Antibody Fv variants against a Brevibacterium metalloprotease

Target, a metalloprotease from Brevibacterium: MTERPAEGFGRLLVERSGGIGGMLLVWEVDIDASTRRDDLGPRIAELPWSDSRQSDDGPQTTGADRFAYLIESRFGRVRFGESQMPSEWKQLVDDVREVVEPQRRQPG

Starting Fv, numbered sequentially along its heavy (H:) and light (L:) chains: VH: QVQLVQSGAEVKKPGASVKVSCKAFGYTFTSYSIHWVRQAPGQGLEWVGWIVPIVGYTNYAQKFQGRVTMTRDTSISTAYMELSRLRSDDTAVYYCARARMAIPKDAIWGQGTMVTVSS VL: DIQMTQSPSSVSASVGDRVTIACRASESVTSFLNWYQQRPGKAPQLLIYAASNLASGVPSRFSGSGSGTDFTLTINSLQPEDFATYYCQQSYSAPLTFGGGTKLEIK

Predicted structure:
């Protein structure tokens, strides 16, 4: 039996696009350098990244007043409209908002 | 079908080490954590620790810290638990279980491995 | 560590009875409380997750309730196959501690 070196949890990117102004908010966390490594890391690694891929086939519900989210890590990439985001993903976004300040970016 | 198959029973002397294997079938091994839980004869369940296979992250209950090592080989979908400096009160059935930490909705348990520590 | 206290440690009941098992956490686990059933000589099996959700294939005569520190497993209309040992477990923070178990015996 051969052990491989442990791999890190990597970085987490959360982008929110809005219905007003088109402004992009971006939260980015280096999970392995974070004080939340030991709780956010395992939780992010265990999220159903593959099951959530079907959200690209069910287009985000977009109204003028609704936000859409892109969440990306080394484990996968998912998209949700705010009203369609499952609770475990909502909790992740809330936790990330408590850890890091967002950056503003222009759409595109 | 989803299944965890553990290695066979072990008889050890005090001071020795044991390494129990847990081979996963029927699902993507790296998508779930593997927990280790033991049960001494006639006693309740005791959480030993867990491993997150995709990254190799581990967390152990304090009483086992320094004596237990959990590893995995993702190429053969197998998790391992090694317990060293065995003593008679380590005699137990050791289970592996597939589960996510907070919401163990899809939990599946191995059949258990009896480890007997006697002089 | 979060300590889990189950009561009673054993209960005698008849087929058709309603049985209630309690589990108390030493500090809040929110809703991250799970119940397992273990038949003699078998591995445990998940019965209820996140306080009140039945695992796949679990009959509706099982139910769970509670949040925070106080939780209850209820079995309505006991069947012969329900005579087993039941464990609660918190999954809020490591170590993922179990209650001491409740043995349900036929009267």
């Amino acid at each position: 039996m051969t052990e491989r070196p442990a791999e890190g949890f990597g970085r987490l990117l959360v982008e929110r696009s809005g219905g007003i102004g088109g402004m992009l908010l971006v939260w980015e966390v280096d999970i392995d350098a974070s004080t939340r490594r030991d709780d956010l890391g395992p939780r992010i690694a265990e999220l159903p990244w593959s099951d959530s891929r079907q959200s690209d086939d069910g287009p985000q519900t977009t109204g003028a007043d609704r936000f859409a989210y892109l969440i990306e890590s080394r484990f996968g990439r998912v998209r949700f409209g705010e009203s369609q985001m499952p609770s475990e993903w909502k909790q992740l976004v809330d936790d990330v908002r408590e850890v890091v300040e967002p950056q503003r970016r222009q759409p595109g | 079908q989803v299944q965890l198959v553990q290695s066979g029973a072990e008889v050890k002397k005090p001071g020795a080490s044991v390494k129990v294997s847990c081979k996963a079938f029927g699902y993507t091994f790296t998508s779930y954590s593997i927990h280790w839980v033991r049960q001494a004869p006639g006693q309740g369940l005791e959480w030993v620790g867990w491993i997150v296979p995709i990254v190799g992250y581990t967390n152990y209950a304090q009483k086992f810290q320094g004596r237990v090592t959990m590893t995995r080989d993702t190429s053969i979908s197998t998790a391992y638990m090694e317990l060293s400096r065995l003593r008679s009160d380590d005699t137990a059935v050791y289970y592996c279980a597939r589960a996510r930490m907070a919401i163990p909705k899809d939990a599946i348990w191995g059949q258990g491995t009896m480890v007997t520590v006697s002089s | 560590d979060i300590q889990m206290t189950q009561s009673p440690s054993s209960v005698s009941a008849s087929v058709g009875d309603r049985v209630t098992i309690a589990c108390r956490a030493s500090e809040s686990v929110t809703s991250f409380l799970n119940w397992y059933q273990q038949r003699p000589g078998k591995a445990p099996q998940l019965l209820i997750y996140a306080a009140s959700n039945l695992a796949s294939g679990v009959p509706s005569r099982f139910s769970g309730s509670g949040s925070g520190t106080d939780f209850t497993l209820t079995i309505n209309s006991l069947q012969p196959e329900d005579f087993a040992t039941y464990y609660c477990q918190q999954s809020y923070s490591a170590p993922l501690t179990f209650g001491g178990g409740t043995k349900l015996e036929i009267k």

Nothing here was measured; all structures and outcomes are computed predictions.

1. The first variant made H:S33Y + H:Y57R in the starting design, the initial baseline. H:Ser33 had hydrogen-bonded to the target's Glu46, and H:Tyr57 had rested against Phe9, Asp38 and Pro42 (target residues carry no prefix). The modeled complex suggested that the pair loosened binding. No reliable pose emerged, so crowding at Glu46 and the loss of an aromatic contact were only possible explanations.

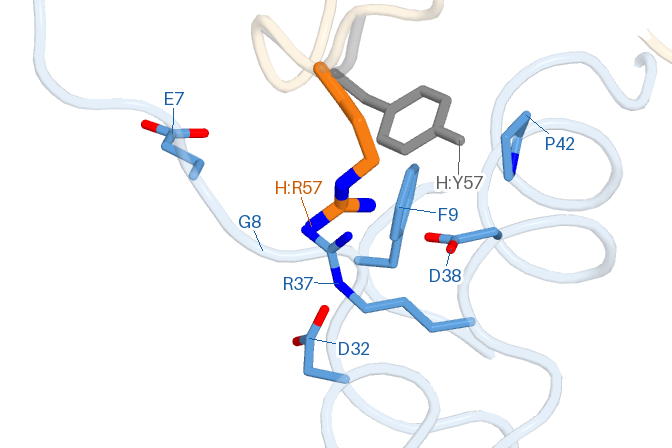
H:Y57R overlaid on the baseline pose, with the old side chain gray, the new one orange and target residues, including Phe9, Asp38 and Pro42, blue. Dashes in these pictures mark polar contacts in a single prediction; a bond that most other predictions lack is treated as absent in the text.

2. H:A102R + H:I103F replaced two CDR-H3 residues that had made no consistent contact with the target. In simulations, this variant was predicted to bind more favorably than the baseline, and it took over that role. H:Arg102 formed a salt bridge with Asp39, despite lying near the positive Arg43, and H:Phe103 settled against Glu88. The larger side chains probably helped by reaching unused helical surface, though their contributions could not be separated.

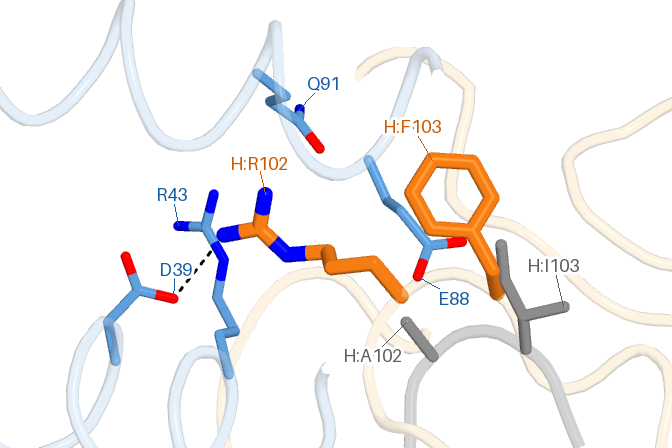
H:A102R + H:I103F with target Asp39, Arg43, Glu88 and Gln91.

3. H:V52W + H:Y57I altered CDR-H2, where H:Val52 had touched Pro42 and H:Tyr57 had covered Phe9, Asp38 and Pro42, with a hydrogen bond to Asp38. The prediction was that the pair greatly weakened binding, and it was dropped. The Fv could not be placed with confidence. Tryptophan may have been too bulky beside Pro42, and isoleucine may have been a poor substitute for a broad ring.

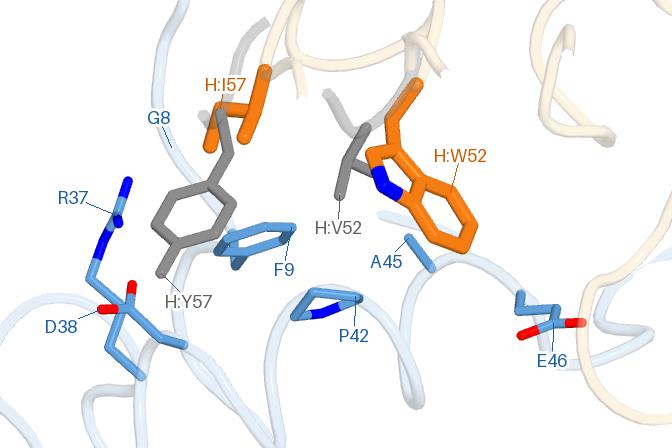
H:V52W + H:Y57I with target Phe9, Asp38, Pro42 and Ala45.

4. H:S31A removed a hydroxyl from a CDR-H1 residue that had only grazed Glu46. The modeled complex suggested essentially no change in binding, so the serine stayed. Alanine brushed Ala45 and Glu46 just as lightly, which implied that the hydroxyl contributed little at this edge of the interface.

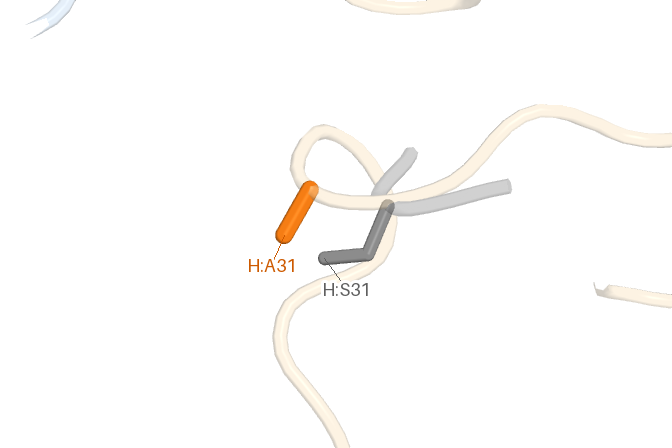
H:S31A, with no target residue close enough to be drawn.

5. H:R100Y + H:R102M removed two CDR-H3 arginines. H:Arg100 had leaned on Glu46 and hydrogen-bonded to its backbone, while H:Arg102 had paired with Asp39 near Arg43. The variant's computed binding was far less favorable than the baseline's, and both arginines were retained. It gave no dependable pose. Losing two positive charges against a largely acidic surface was a plausible cause, but neither mutation could be blamed alone.

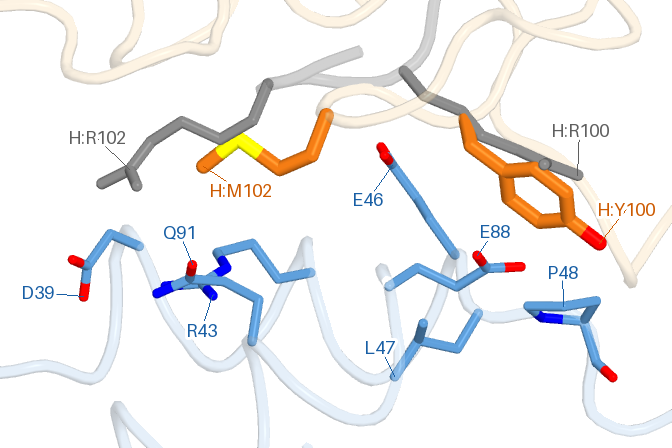
H:R100Y + H:R102M with target Asp39, Arg43, Glu46 and Glu88.

6. H:V55K put a lysine in CDR-H2 where valine had nestled against Phe9 and Phe75. Binding was predicted to weaken sharply, and the baseline stood. With no trustworthy pose to inspect, the likeliest reading was that two phenylalanine rings suited a compact nonpolar side chain and offered too little to repay stripping water from a charged one.

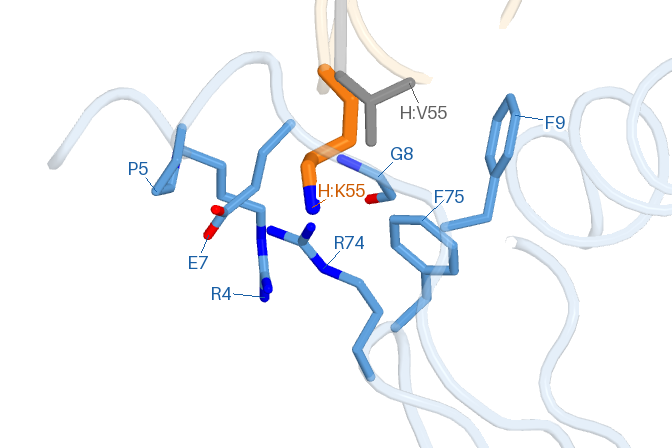
H:V55K overlaid on the baseline pose, with target Glu7, Phe9, Arg74 and Phe75.

7. H:M101F + H:R102W introduced two aromatics into CDR-H3. H:Met101 had hydrogen-bonded to Glu46 through its backbone, and H:Arg102 had held the salt bridge to Asp39. The modeled complex pointed to looser binding, so neither mutation was kept. H:Phe101 preserved the backbone bond, H:Trp102 lay against Asp39 and Arg43, and the framework residue H:Thr71 gained a contact with Glu3. The added packing apparently did not make up for the lost charge pair, although the phenylalanine may have had its own cost.

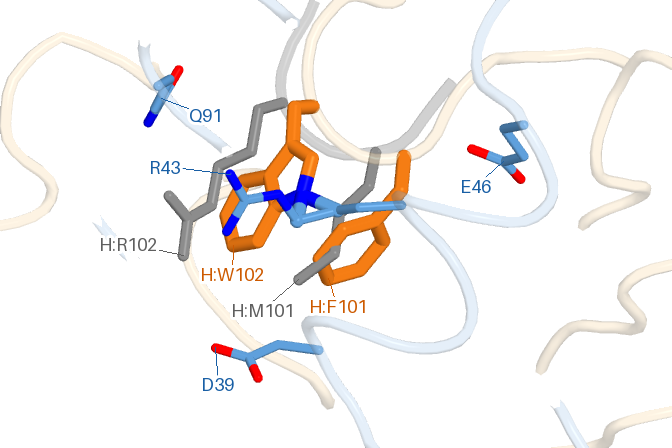
H:M101F + H:R102W with target Asp39, Arg43, Glu46 and Gln91.

8. H:S33G removed the side chain of the CDR-H1 serine that had hydrogen-bonded to Glu46. Simulations predicted more favorable binding for this variant, and it became the baseline. H:Gly33 still bonded to Glu46, using its backbone. Having no side chain may have let the glutamate approach the main chain more comfortably, an idea consistent with the result for the tyrosine-bearing variant 1.

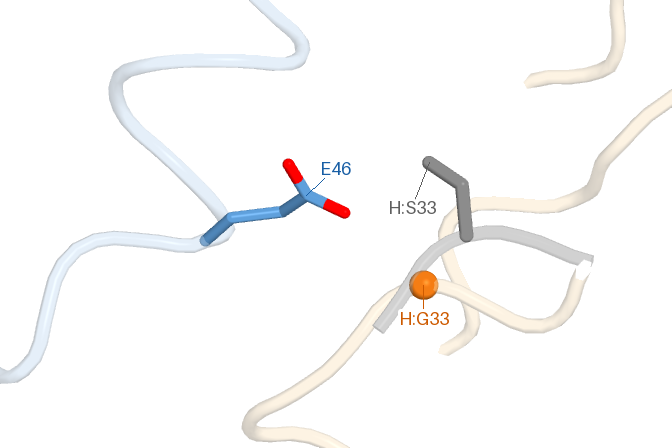
H:S33G with target Glu46.

9. H:Y57E exchanged the ring that lay across Phe9, Asp38 and Pro42 for an acidic side chain. The expected effect was much weaker binding, and the tyrosine remained. Modeling did not settle on a credible pose. Glutamate presumably gave up the broad packing surface while also bringing a negative charge close to Asp38.

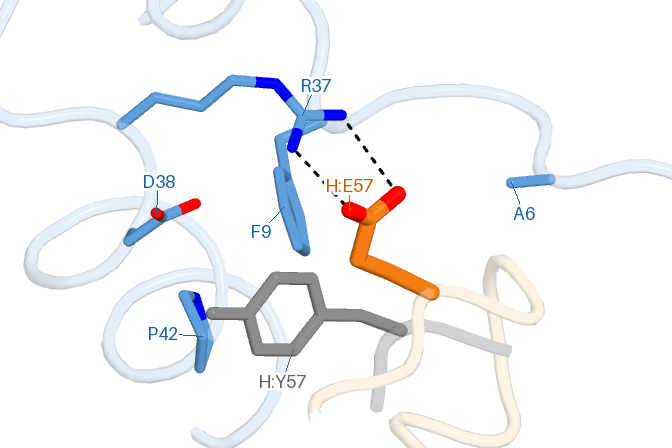
H:Y57E with target Phe9, Arg37, Asp38 and Pro42.

10. H:V52G + L:F32D changed both chains, at sites where H:Val52 had met Pro42 and L:Phe32, in CDR-L1, had met Gln91. Modeling suggested that the pair loosened binding severely, and it was set aside. No well-defined complex was obtained. Glycine could have left a gap over Pro42, and aspartate could have been repelled by the acidic residues flanking Gln91; this variant did not distinguish the two.

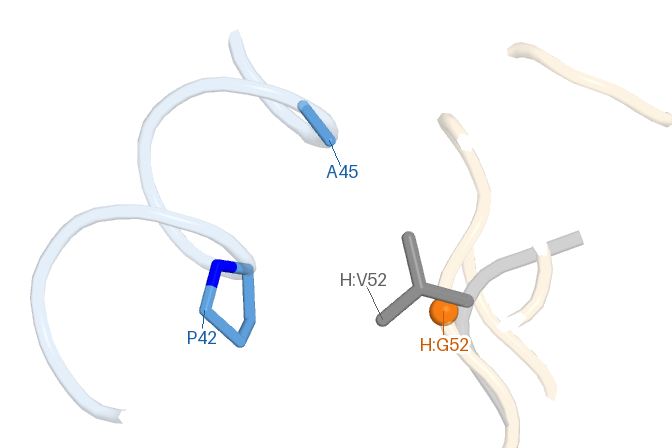
H:V52G overlaid on the baseline pose, with target Pro42 and Ala45.

11. H:Y57V placed a small nonpolar residue where tyrosine had spanned Phe9, Asp38 and Pro42. In simulations, the variant was predicted to bind far less favorably, leaving the baseline unchanged. Valine reached only Phe9, and the Fv shifted. H:Val52 picked up Phe9, but H:Trp50 lost Glu46, H:Val55 lost Glu7 and L:Phe32 lost Gln91. Hydrophobicity alone therefore seemed insufficient: the ring probably helped set the orientation of the whole Fv.

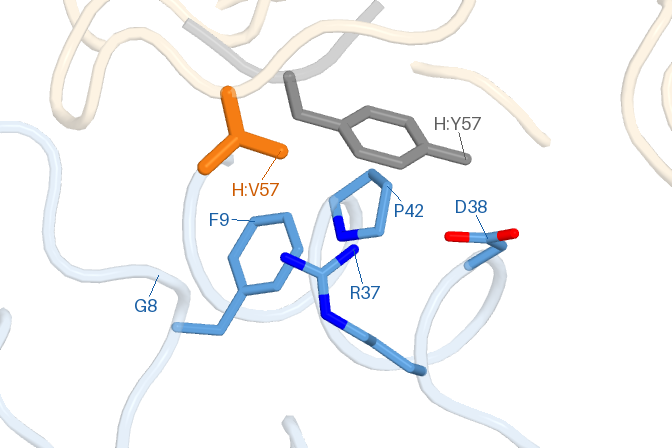
H:Y57V with target Phe9, Asp38 and Pro42.

12. H:F103Y + L:T30S made two conservative changes. H:Phe103 had rested on Glu88, while L:Thr30 had lacked any lasting target contact. The pair was predicted to strengthen binding and was carried forward. H:Tyr103 touched Ser87 as well as Glu88, and L:Ser30 remained without a stable partner. A hydroxyl-bearing ring may have suited this polar patch better, but neither mutation was tested alone.

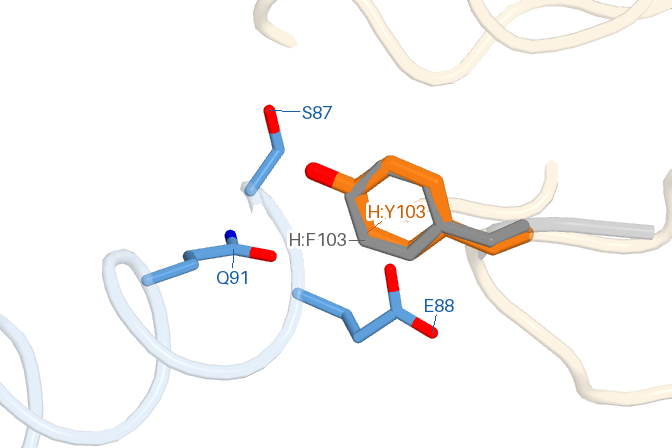
H:F103Y with target Ser87, Glu88 and Gln91.

13. H:R102Y replaced the arginine that had paired with Asp39 and lain alongside Arg43. The modeled complex suggested looser binding than the baseline, so the arginine stayed. Tyrosine kept the contact with Arg43 but lost the salt bridge. Attraction to Asp39 thus appeared to outweigh any repulsion from Arg43, in agreement with variants 5 and 7.

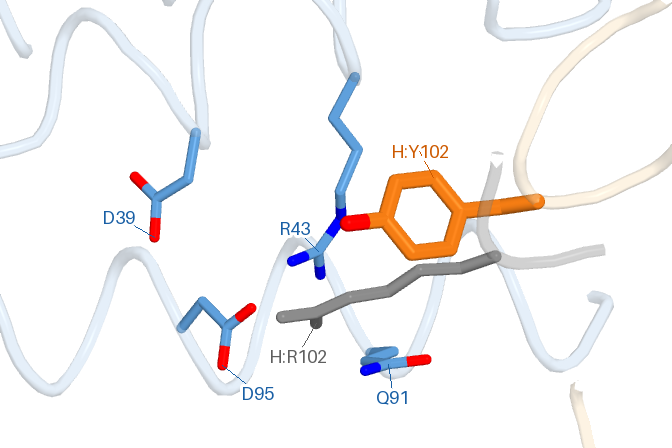
H:R102Y with target Asp39, Arg43, Gln91 and Asp95.

14. L:F32N substituted a small amide for the ring that had pressed against Gln91. Computed binding was more favorable for this variant, which became the baseline. L:Asn32 hydrogen-bonded to Gln91, and H:Arg102 gained both packing and a hydrogen bond with the same residue. A neutral polar partner probably suited the glutamine better, and removing the ring may have made room for the arginine.

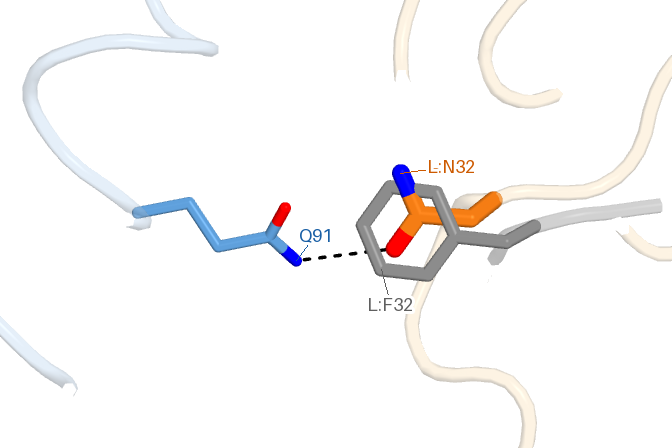
L:F32N with target Gln91.

15. H:G33D added an acidic side chain where the glycine backbone had bonded to Glu46. The prediction was a large loss of binding, and glycine was kept. The pose was too uncertain to assign contacts, but aspartate would be expected both to crowd Glu46 and to repel it.

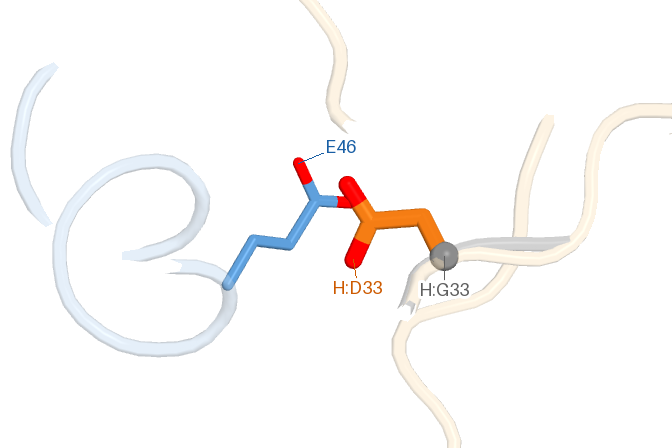
H:G33D overlaid on the baseline pose, with target Glu46.

16. H:Y57W + L:S30R enlarged two residues. H:Tyr57 had covered Phe9, Asp38 and Pro42, and L:Ser30 had only skimmed Gln91. The modeled complex suggested about the same binding, so the baseline stood. H:Trp57 kept those contacts and hydrogen-bonded to Asp38, while L:Arg30 lay against Gln91 and formed a salt bridge with Asp95. The contacts did not explain the lack of gain. Tryptophan seemed tolerated, although opposing effects of the two mutations could not be excluded.

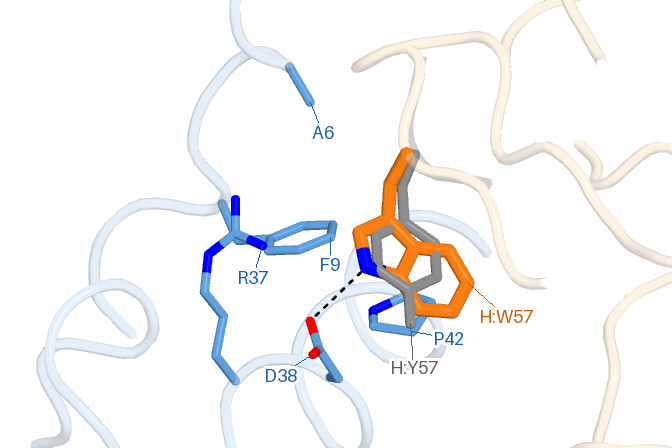
H:Y57W with target Phe9, Arg37, Asp38 and Pro42.

The best design overall was variant 14, which differed from the start by H:S33G + H:A102R + H:I103Y + L:T30S + L:F32N. It was predicted to bind far better than the starting Fv, with a confidently modeled interface.

Its sequence: VH: QVQLVQSGAEVKKPGASVKVSCKAFGYTFTSYGIHWVRQAPGQGLEWVGWIVPIVGYTNYAQKFQGRVTMTRDTSISTAYMELSRLRSDDTAVYYCARARMRYPKDAIWGQGTMVTVSS VL: DIQMTQSPSSVSASVGDRVTIACRASESVSSNLNWYQQRPGKAPQLLIYAASNLASGVPSRFSGSGSGTDFTLTINSLQPEDFATYYCQQSYSAPLTFGGGTKLEIK

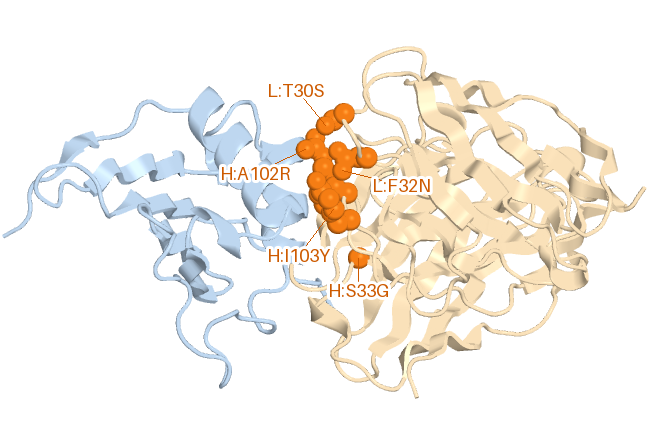
The whole final complex, with the target pale blue, the binder pale orange and the side chains that differ from the start as orange spheres.

Against the target's nonpolar patch of Phe9, Pro42 and Phe75, the predictions favored a large aromatic at H:57, supported by H:Val52 and H:Val55. H:Trp50 and H:Ile54 also touched this patch but were never varied. At Glu46 the predictions favored a close approach of the main chain, with glycine at H:33 and backbone hydrogen bonds from both H:Gly33 and H:Met101. H:Trp50 also bonded to Glu46, and H:Arg100 held its backbone.

On the polar helical surface, the predictions favored arginine at H:102, which in the final model bridged Asp39 and Asp95 and bonded to Gln91. They also favored a small neutral amide at L:32 facing Gln91, and an aromatic at H:103 over Ser87 and Glu88, although the evidence for that ring came only from paired mutations.

They disfavored acid at H:33 or H:57, lysine at H:55, a small aliphatic residue at H:57 and loss of the positive charge at H:102. Tyrosine at H:33 or H:100, drastic size changes at H:52 and aspartate at L:32 also appeared in variants predicted to bind worse, but never alone, so those cautions were less certain.